Mutations in a minibinder against a Bacteroidota type 1 glutamine amidotransferase

A phenylalanine on a strand of the target, with a lysine on one side and a leucine on the other, offered a binder both an aromatic surface and backbone groups for hydrogen bonding. The target was a type 1 glutamine amidotransferase (GATase1) from Bacteroidota, possibly a single domain of it, and the binder had 87 residues. All structures and binding outcomes were computed, and none was tested by experiment.

Target sequence: MPNFSLRWVPLWGLLLWLASAVAVAQTPASFRVLVYTRNGEGYVHENRAASVEAIRGLGKTHGFAVDASDDPAVFTDHNLRRYAVLIFSNTNNETFTTQAQKDAFQRYIRQGGGFVGLHSTSGSERQWPWFAQMLGGRFFRHPERQDFDVKVLDRTHPSTDFLPDVWPVKDDECYYLKFLNPDMHVLLAADLSTVTDDQKGEYPGDVFGGLCPLAWYHAFDGGRQWYTALGHRPEQYQDPMLLRHILGGIQWAADKAATP

Starting binder: MEELKEKVAEYADELIELGGGSYSVKAKLLESKSIEDIKRLVEILRGQVRYEIKKYKDEDKAYYKLLLEQQKIVNELWEEVKKEDKK

The two are predicted to dock like this:
């Protein structure tokens, strides 16, 4: 009786088993994030709830755990140690109520914590210069909501590597930022020639010529920060393009081995 | 021009402390080789503060008060720039 069938069956079965084990293996939650949504005193942004739900969906699909809060009491060293990334989603105005909370956040960043900022987060903590330096810029103004083109300046980053050279954005606020870090890695910029604005001459950032940076990353004060100005409308948090953009930012911020 | 740049550095530092400036803006002001470039940058800063005062006057009283302090500083800087421009 030839042994070829028996010998090859175990070897073939081992190769199939190894391939099947790799294909079936589920990665446990690789990291945990905190989604923080405080707007300070006043108006509650409609997009906050949609953004939290979308990020929870990303975590479920892509293997990270998500906690969400609008309570600044979560900013303690003990609690923040649990998170690879803090995601300030559509925060605005004063987002902390005590100096101890600010100190804990600052220590988190200085100890190498990951940060993601979405949309109105660039308008947060206007009285705290360190916050704008940490983010890489600060909200100044926007024209009325409209369609405009976004130029993709760096397609090597996980937040942009799937985008076309020009991303036609629908019905969003084109943010004009000020106090931009000149050393930041710009990912997206508005094509200002596609923006209607009767006050365009008051655009504060001339460092980038006719483009307006809308998404970037940089490393500041020990941490890693990713920001996108896009995402005003609640409906955009069901847009696969915006969600994949945000996912790439989250994964980059969580990956301490990624290039800064 | 050297005397102007000393004042520019002082005003820029004050603005940074008040949240009305940045180190990159300070660097651009100090690197400027012409009074026209300094004028353009200071006019941008003045316009930004004026715009935000109008926006936040009734929306954020604490920030509005801070913006009034920034406006005072940037307007003092502007007067120094105009003096130098007339030399």
């Amino acid at each position: 009786m030839p042994n070829f069938s028996l010998r090859w069956v175990p070897l073939w079965g081992l190769l199939l088993w190894l391939a099947s084990a790799v294909a079936v293996a589920q990665t446990p939650a690789s990291f945990r994030v905190l989604v923080y949504t405080r707007n300070g005193e006043g108006y509650v942004h409609e997009n906050r709830a949609a953004s939290v739900e979308a990020i929870r969906g990303l975590g479920k699909t892509h293997g990270f755990a998500v906690d969400a809060s609008d309570d600044p009491a979560v900013f303690t060293d003990h609690n923040l140690r649990r998170y690879a990334v803090l995601i300030f989603s559509n925060t605005n105005n004063e987002t902390f109520t005590t100096q101890a909370q600010k100190d804990a956040f600052q220590r988190y960043i200085r100890q190498g914590g990951g940060f993601v900022g979405l949309h109105s987060t660039s308008g947060s903590e206007r009285q705290w210069p360190w916050f704008a330096q940490m983010l890489g810029g600060r909200f100044f103004r926007h024209p009325e909501r409209q369609d405009f083109d976004v130029k993709v300046l760096d397609r090597t980053h996980p937040s942009t590597d799937f985008l076309p050279d020009v991303w036609p954005v629908k019905d969003d606020e084109c943010y004009y930022l000020k106090f931009l870090n000149p050393d930041m890695h710009v990912l997206l910029a508005a094509d200002l020639s596609t923006v209607t604005d009767d006050q365009k001459g008051e655009y504060p950032g001339d460092v980038f010529g006719g483009l307006c940076p809308l998404a970037w990353y940089h490393a500041f004060d020990g941490g890693r920060q990713w920001y996108t100005a896009l995402g005003h409308r609640p409906e955009q948090y069901q847009d696969p393009m915006l969600l994949r953009h945000i996912l790439g930012g989250i994964q980059w911020a969580a990956d301490k081995a990624a290039t800064p | 021009m050297e005397e102007l740049k000393e004042k520019v550095a002082e005003y820029a530092d004050e603005l940074i402390e008040l949240g009305g400036g940045s180190y990159s803006v300070k660097a651009k002001l100090l690197e400027s080789k012409s009074i026209e470039d300094i004028k353009r940058l200071v006019e941008i800063l003045r316009g930004q503060v004026r715009y935000e005062i109008k926006k936040y006057k009734d929306e954020d009283k604490a920030y509005y008060k801070l913006l009034l302090e920034q406006q005072k500083i940037v307007n003092e800087l502007w007067e120094e720039v105009k003096k130098e421009d007339k030399k």

That phenylalanine, F179, initially lay against binder S22 and V25. The binder's third helix crossed target F140, K178 and P204, and its fourth reached target R126 and Q127. Each design was compared with its parent, the best design up to that point.

When it came to G20Y + Y51D, predicted binding became much worse. Binder G20, in the loop between the first two helices, had only grazed target R138 and F179, while Y51 in the third helix had rested on target F140 and R141. The variant had no reliable pose. A bulky loop residue or the loss of an aromatic contact could each have been responsible.

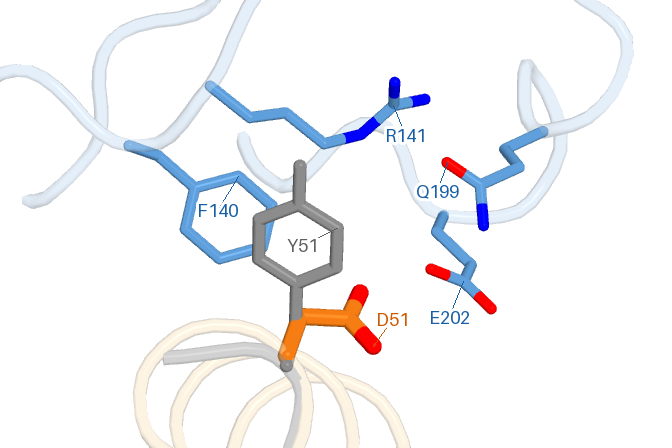
Y51D overlaid on the parent's pose near target F140, R141, Q199 and E202, with the old side chain gray, the new one orange and target residues blue. Throughout, dashed lines are the polar contacts of just the one model drawn; the text follows the consensus of the predictions, so the two can differ.

With S24P included, the binder was predicted to outbind the parent. Binder S24, early in the second helix, had hydrogen-bonded to the backbone of target L180 and touched P182. In a shifted pose, proline lay against target F179 and F208 instead. Binder S22 traded packing on F179 for a hydrogen bond to its backbone, and binder I16 gained contacts with target Q133 and L180. Proline fits well at the start of a helix, and its nonpolar ring probably suited the two phenylalanines. This design became the parent.

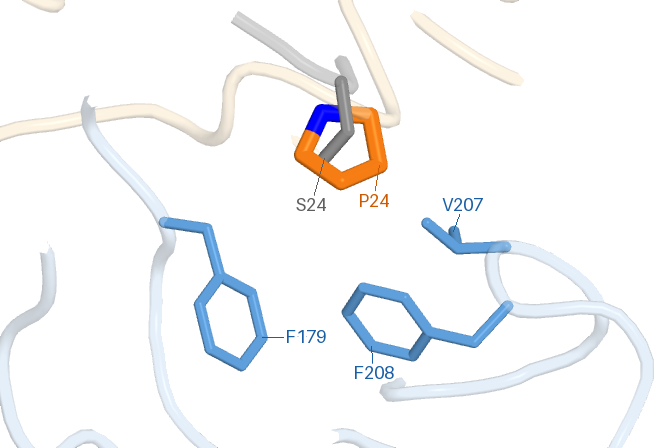
S24P near target F179, V207 and F208, with the old binder overlaid on the new pose.

The Y51R variant was expected to lose a great deal of affinity. The packing of binder Y51 on target F140 and R141 gave way to a complex that could not be modelled with confidence. Since both charged replacements had fared badly, this one without a second mutation, the position probably favored an uncharged ring over either charge.

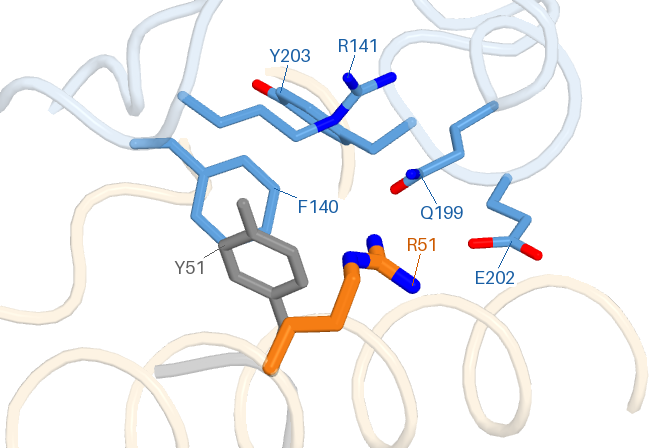
Y51R overlaid on the parent's pose near target F140, R141 and E202.

For predicted binding, K28R was inconsequential. Binder K28, in the second helix, had leaned on target V207. Arginine formed a salt bridge with target D206 and hydrogen bonds to the backbone of D206 and V207. These polar contacts may only have repaid the cost of shedding water, and lysine was retained.

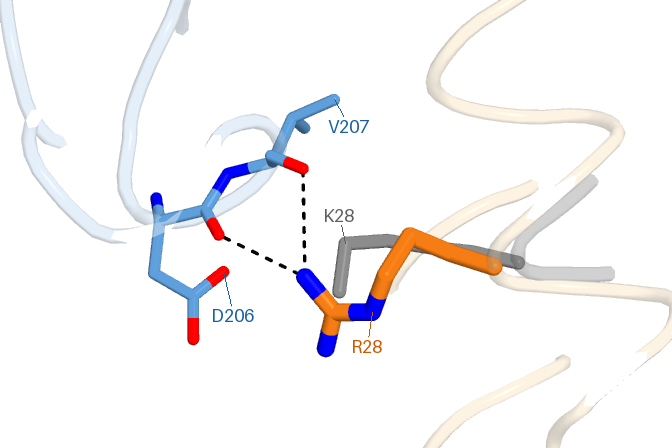
K28R beside target D206 and V207.

As for K28F + Q70E, modelled binding improved. Binder F28 kept the contact with target V207, now through a wholly nonpolar side chain. In the fourth helix, Q70 had skimmed target K178, and E70 remained on the fringe of K178 and R138, where a negative charge might have helped. Binder G20 and Q48 gained hydrogen bonds to target K178 and the E202 backbone, respectively, while binder I16, V25 and Q48 lost packing on target L180, V207 and Y203. Neither mutation could be credited alone, and both passed into the new parent.

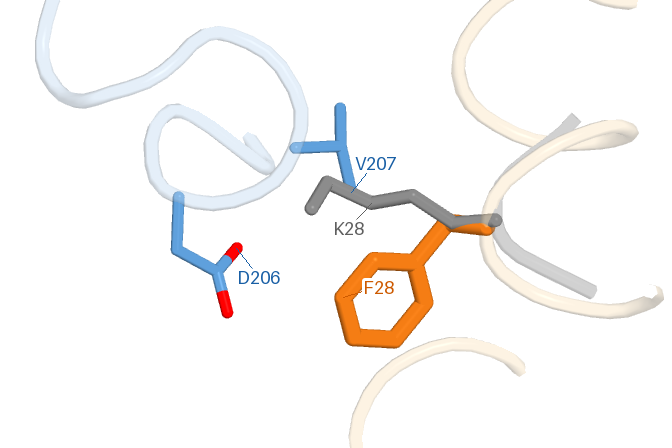
K28F beside target D206 and V207.

With G19V present, the binder was predicted to fall far short of the parent. This loop position kept its backbone hydrogen bond to target R138, and valine added packing on F179. However, the pose shifted, and binder G20, S22 and Y23 lost their hydrogen bonds to target K178 and F179. New links from binder D60 and E70 to target Q127 and K178 did not compensate. Glycine probably allowed a loop shape or close approach that a branched side chain prevented.

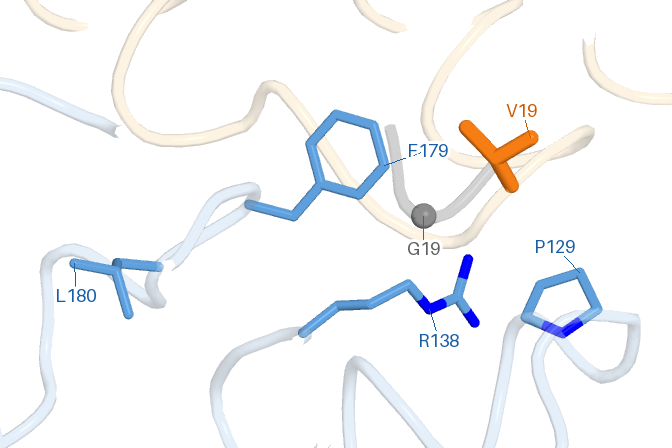
G19V near target P129, R138, F179 and L180.

The E17A + Y63K variant suffered a large loss of predicted affinity. Binder E17, in the first helix, had bonded through its backbone to target Q133, and Y63, in the fourth, had lain against target R126 and R138. No dependable pose emerged. Alanine could in principle keep a backbone bond, so a lysine facing two arginines was the likelier cause, although the mutations were not separated.

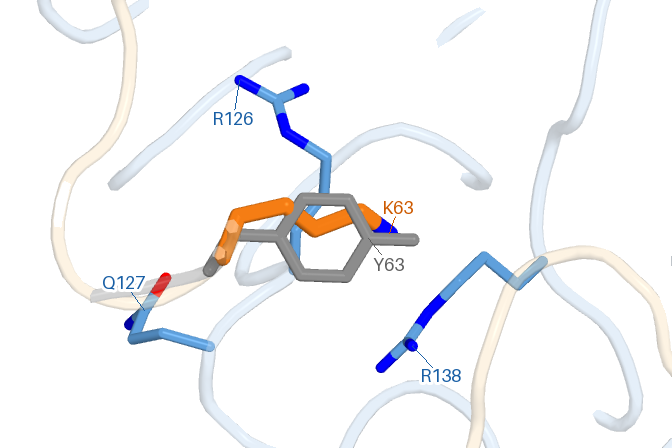
Y63K overlaid on the parent's pose near target R126, Q127 and R138.

For computed binding, I44H + I53V was very harmful. Both sat in the binder's third helix. I44 had packed against target P204, whereas histidine made no lasting target contact, and neither residue at position 53 engaged the target. Losing the nonpolar contact was the more plausible explanation, though an effect of V53 on the fold could not be excluded.

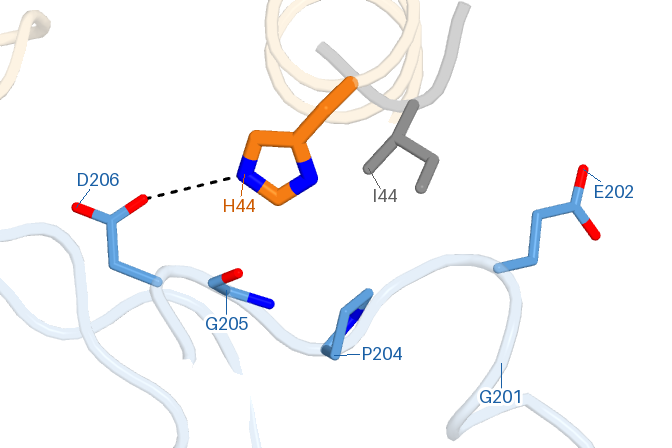
I44H near target G201, E202, P204 and D206.

In the case of G19V + I44H, predicted binding deteriorated sharply. Binder V19 again kept the bond to target R138 and touched F179, while H44 left target P204 for Y203 and V207. The shifted pose gave binder P24 and Q48 new contacts, but the hydrogen bonds to target K178 and F179 from the loop region were lost. G19V had done similar damage alone, so the histidine's share was unclear.

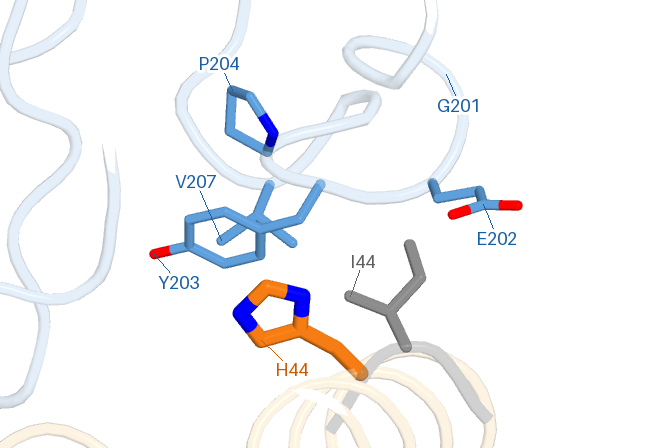
I44H near target Y203, P204 and V207.

Carrying I16S, the binder was expected to underperform the parent by a wide margin. This first-helix position kept its backbone hydrogen bond to target Q133, yet the pose moved and binder G20, S22 and Y23 again lost their bonds to target K178 and F179. The residue's own target contact did not explain this. Isoleucine may have supported the neighboring loop through hydrophobic packing that serine could not supply.

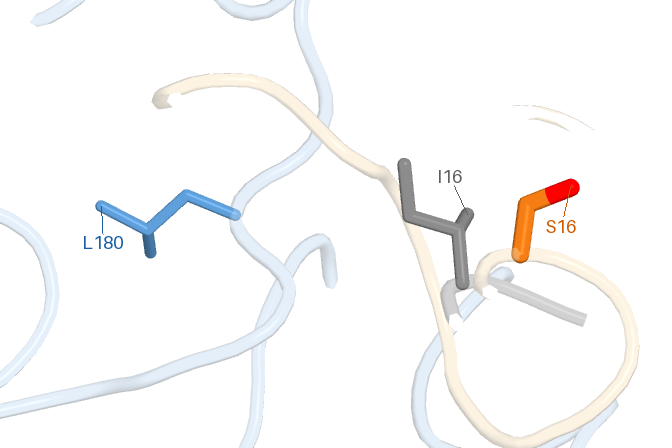
I16S near target L180.

The G19V + P24S variant lost affinity in the prediction, though less severely than G19V alone. Binder V19 bonded to target R138 and packed on F179 as before. The restored S24 gave up packing on target F179 and F208 for hydrogen bonds to L180 and D206. In the altered pose, binder Y23 reached target Q133 and binder A27 reached P182, but the same loop-region hydrogen bonds disappeared. Serine may have allowed an alternative fit that partly accommodated the valine.

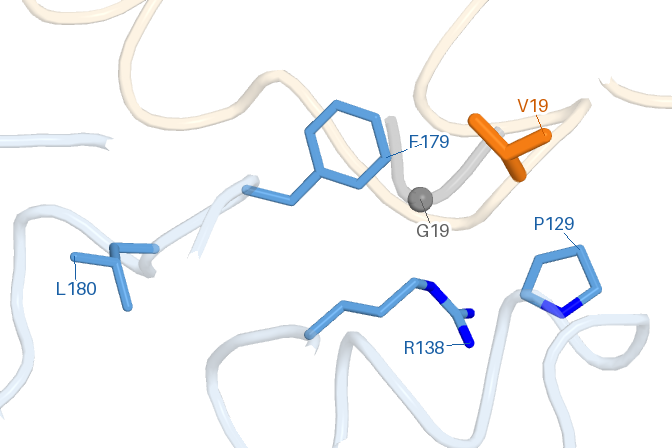
G19V near target P129, R138, F179 and L180.

For modelled binding, G20H + L66G was highly detrimental. Binder G20 had bonded through its backbone to target K178, and L66, in the fourth helix, had covered target Q127 and P129. The variant could not be placed with confidence. Histidine may have crowded the loop, while glycine removed a nonpolar side chain and tends to weaken helices, so either could have contributed.

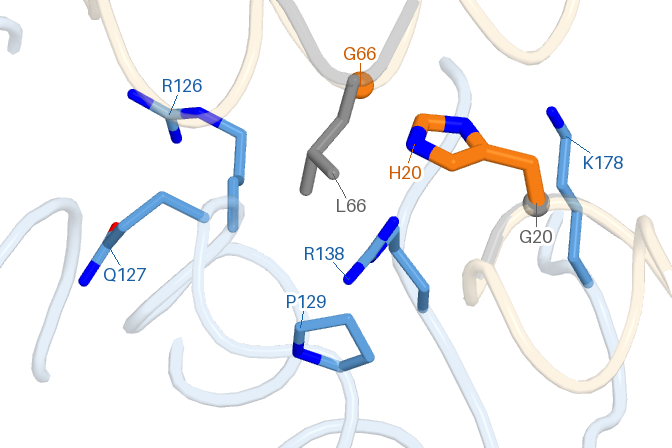
G20H + L66G overlaid on the parent's pose near target Q127, P129, R138 and K178.

When it came to Y63F, predicted binding stayed about where it was. Binder F63 lay against target R126 and R138 just as tyrosine had, and binder E52 gained a salt bridge with R138. The hydroxyl thus appeared dispensable, consistent with the ring providing the contact with the arginines. The parent kept Y63.

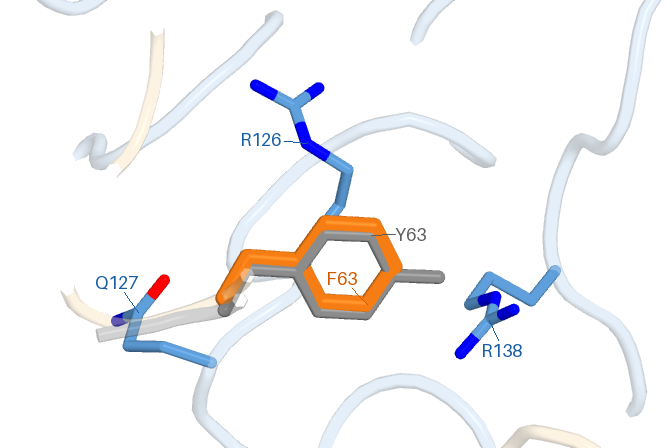
Y63F near target R126, Q127 and R138.

With I35V included, the binder was predicted to track the parent closely. Neither side chain at this third-helix position made a persistent target contact. Binder I16 regained packing on target L180, and binder E70 formed a salt bridge with R138, without evident benefit. The mutation was not carried forward.

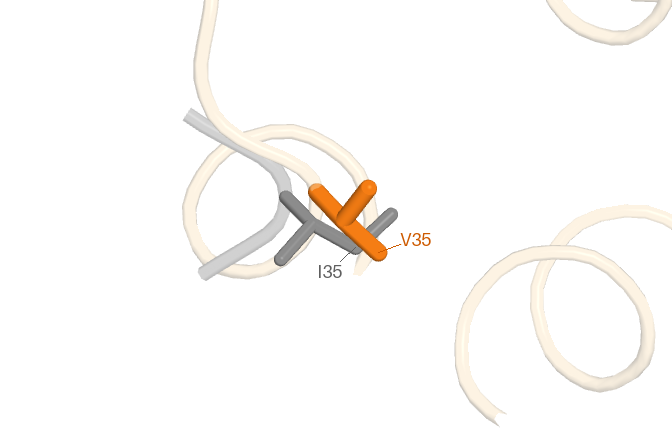
I35V, with no target residue close enough to be drawn.

The best design overall was S24P + K28F + Q70E, which had a confidently modelled interface and was predicted to bind better than the starting binder.

Its sequence was: MEELKEKVAEYADELIELGGGSYPVKAFLLESKSIEDIKRLVEILRGQVRYEIKKYKDEDKAYYKLLLEEQKIVNELWEEVKKEDKK

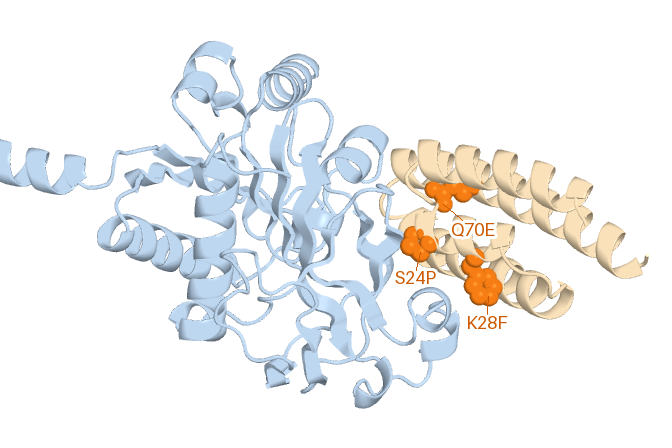
The whole final complex, with the target pale blue, the binder pale orange and side chains that differ from the start shown as orange spheres.

The predictions favored a binder that hydrogen-bonded to target R138, K178 and F179 through its G19–Y23 segment, with glycine at 19, probably glycine at 20, and a hydrophobic residue such as isoleucine at 16. They favored proline at binder position 24 against target F179 and F208, and an aromatic ring at 51 against target F140 and R141. Phenylalanine at 28 on target V207 and glutamate at 70 near the target's basic residues were supported only as a pair.

Less directly, the predictions favored keeping nonpolar binder I44 on target P204, L66 on target Q127 and P129, and either tyrosine or phenylalanine at 63 against target R126 and R138. Salt bridges from binder R40, E52 and D60 to target D206, K178 and R126 persisted in the best design but were not probed. The changes to avoid were bulk in the glycine loop, serine at 16 and charge in place of the aromatic contacts, while additional salt bridges alone brought no predicted gain.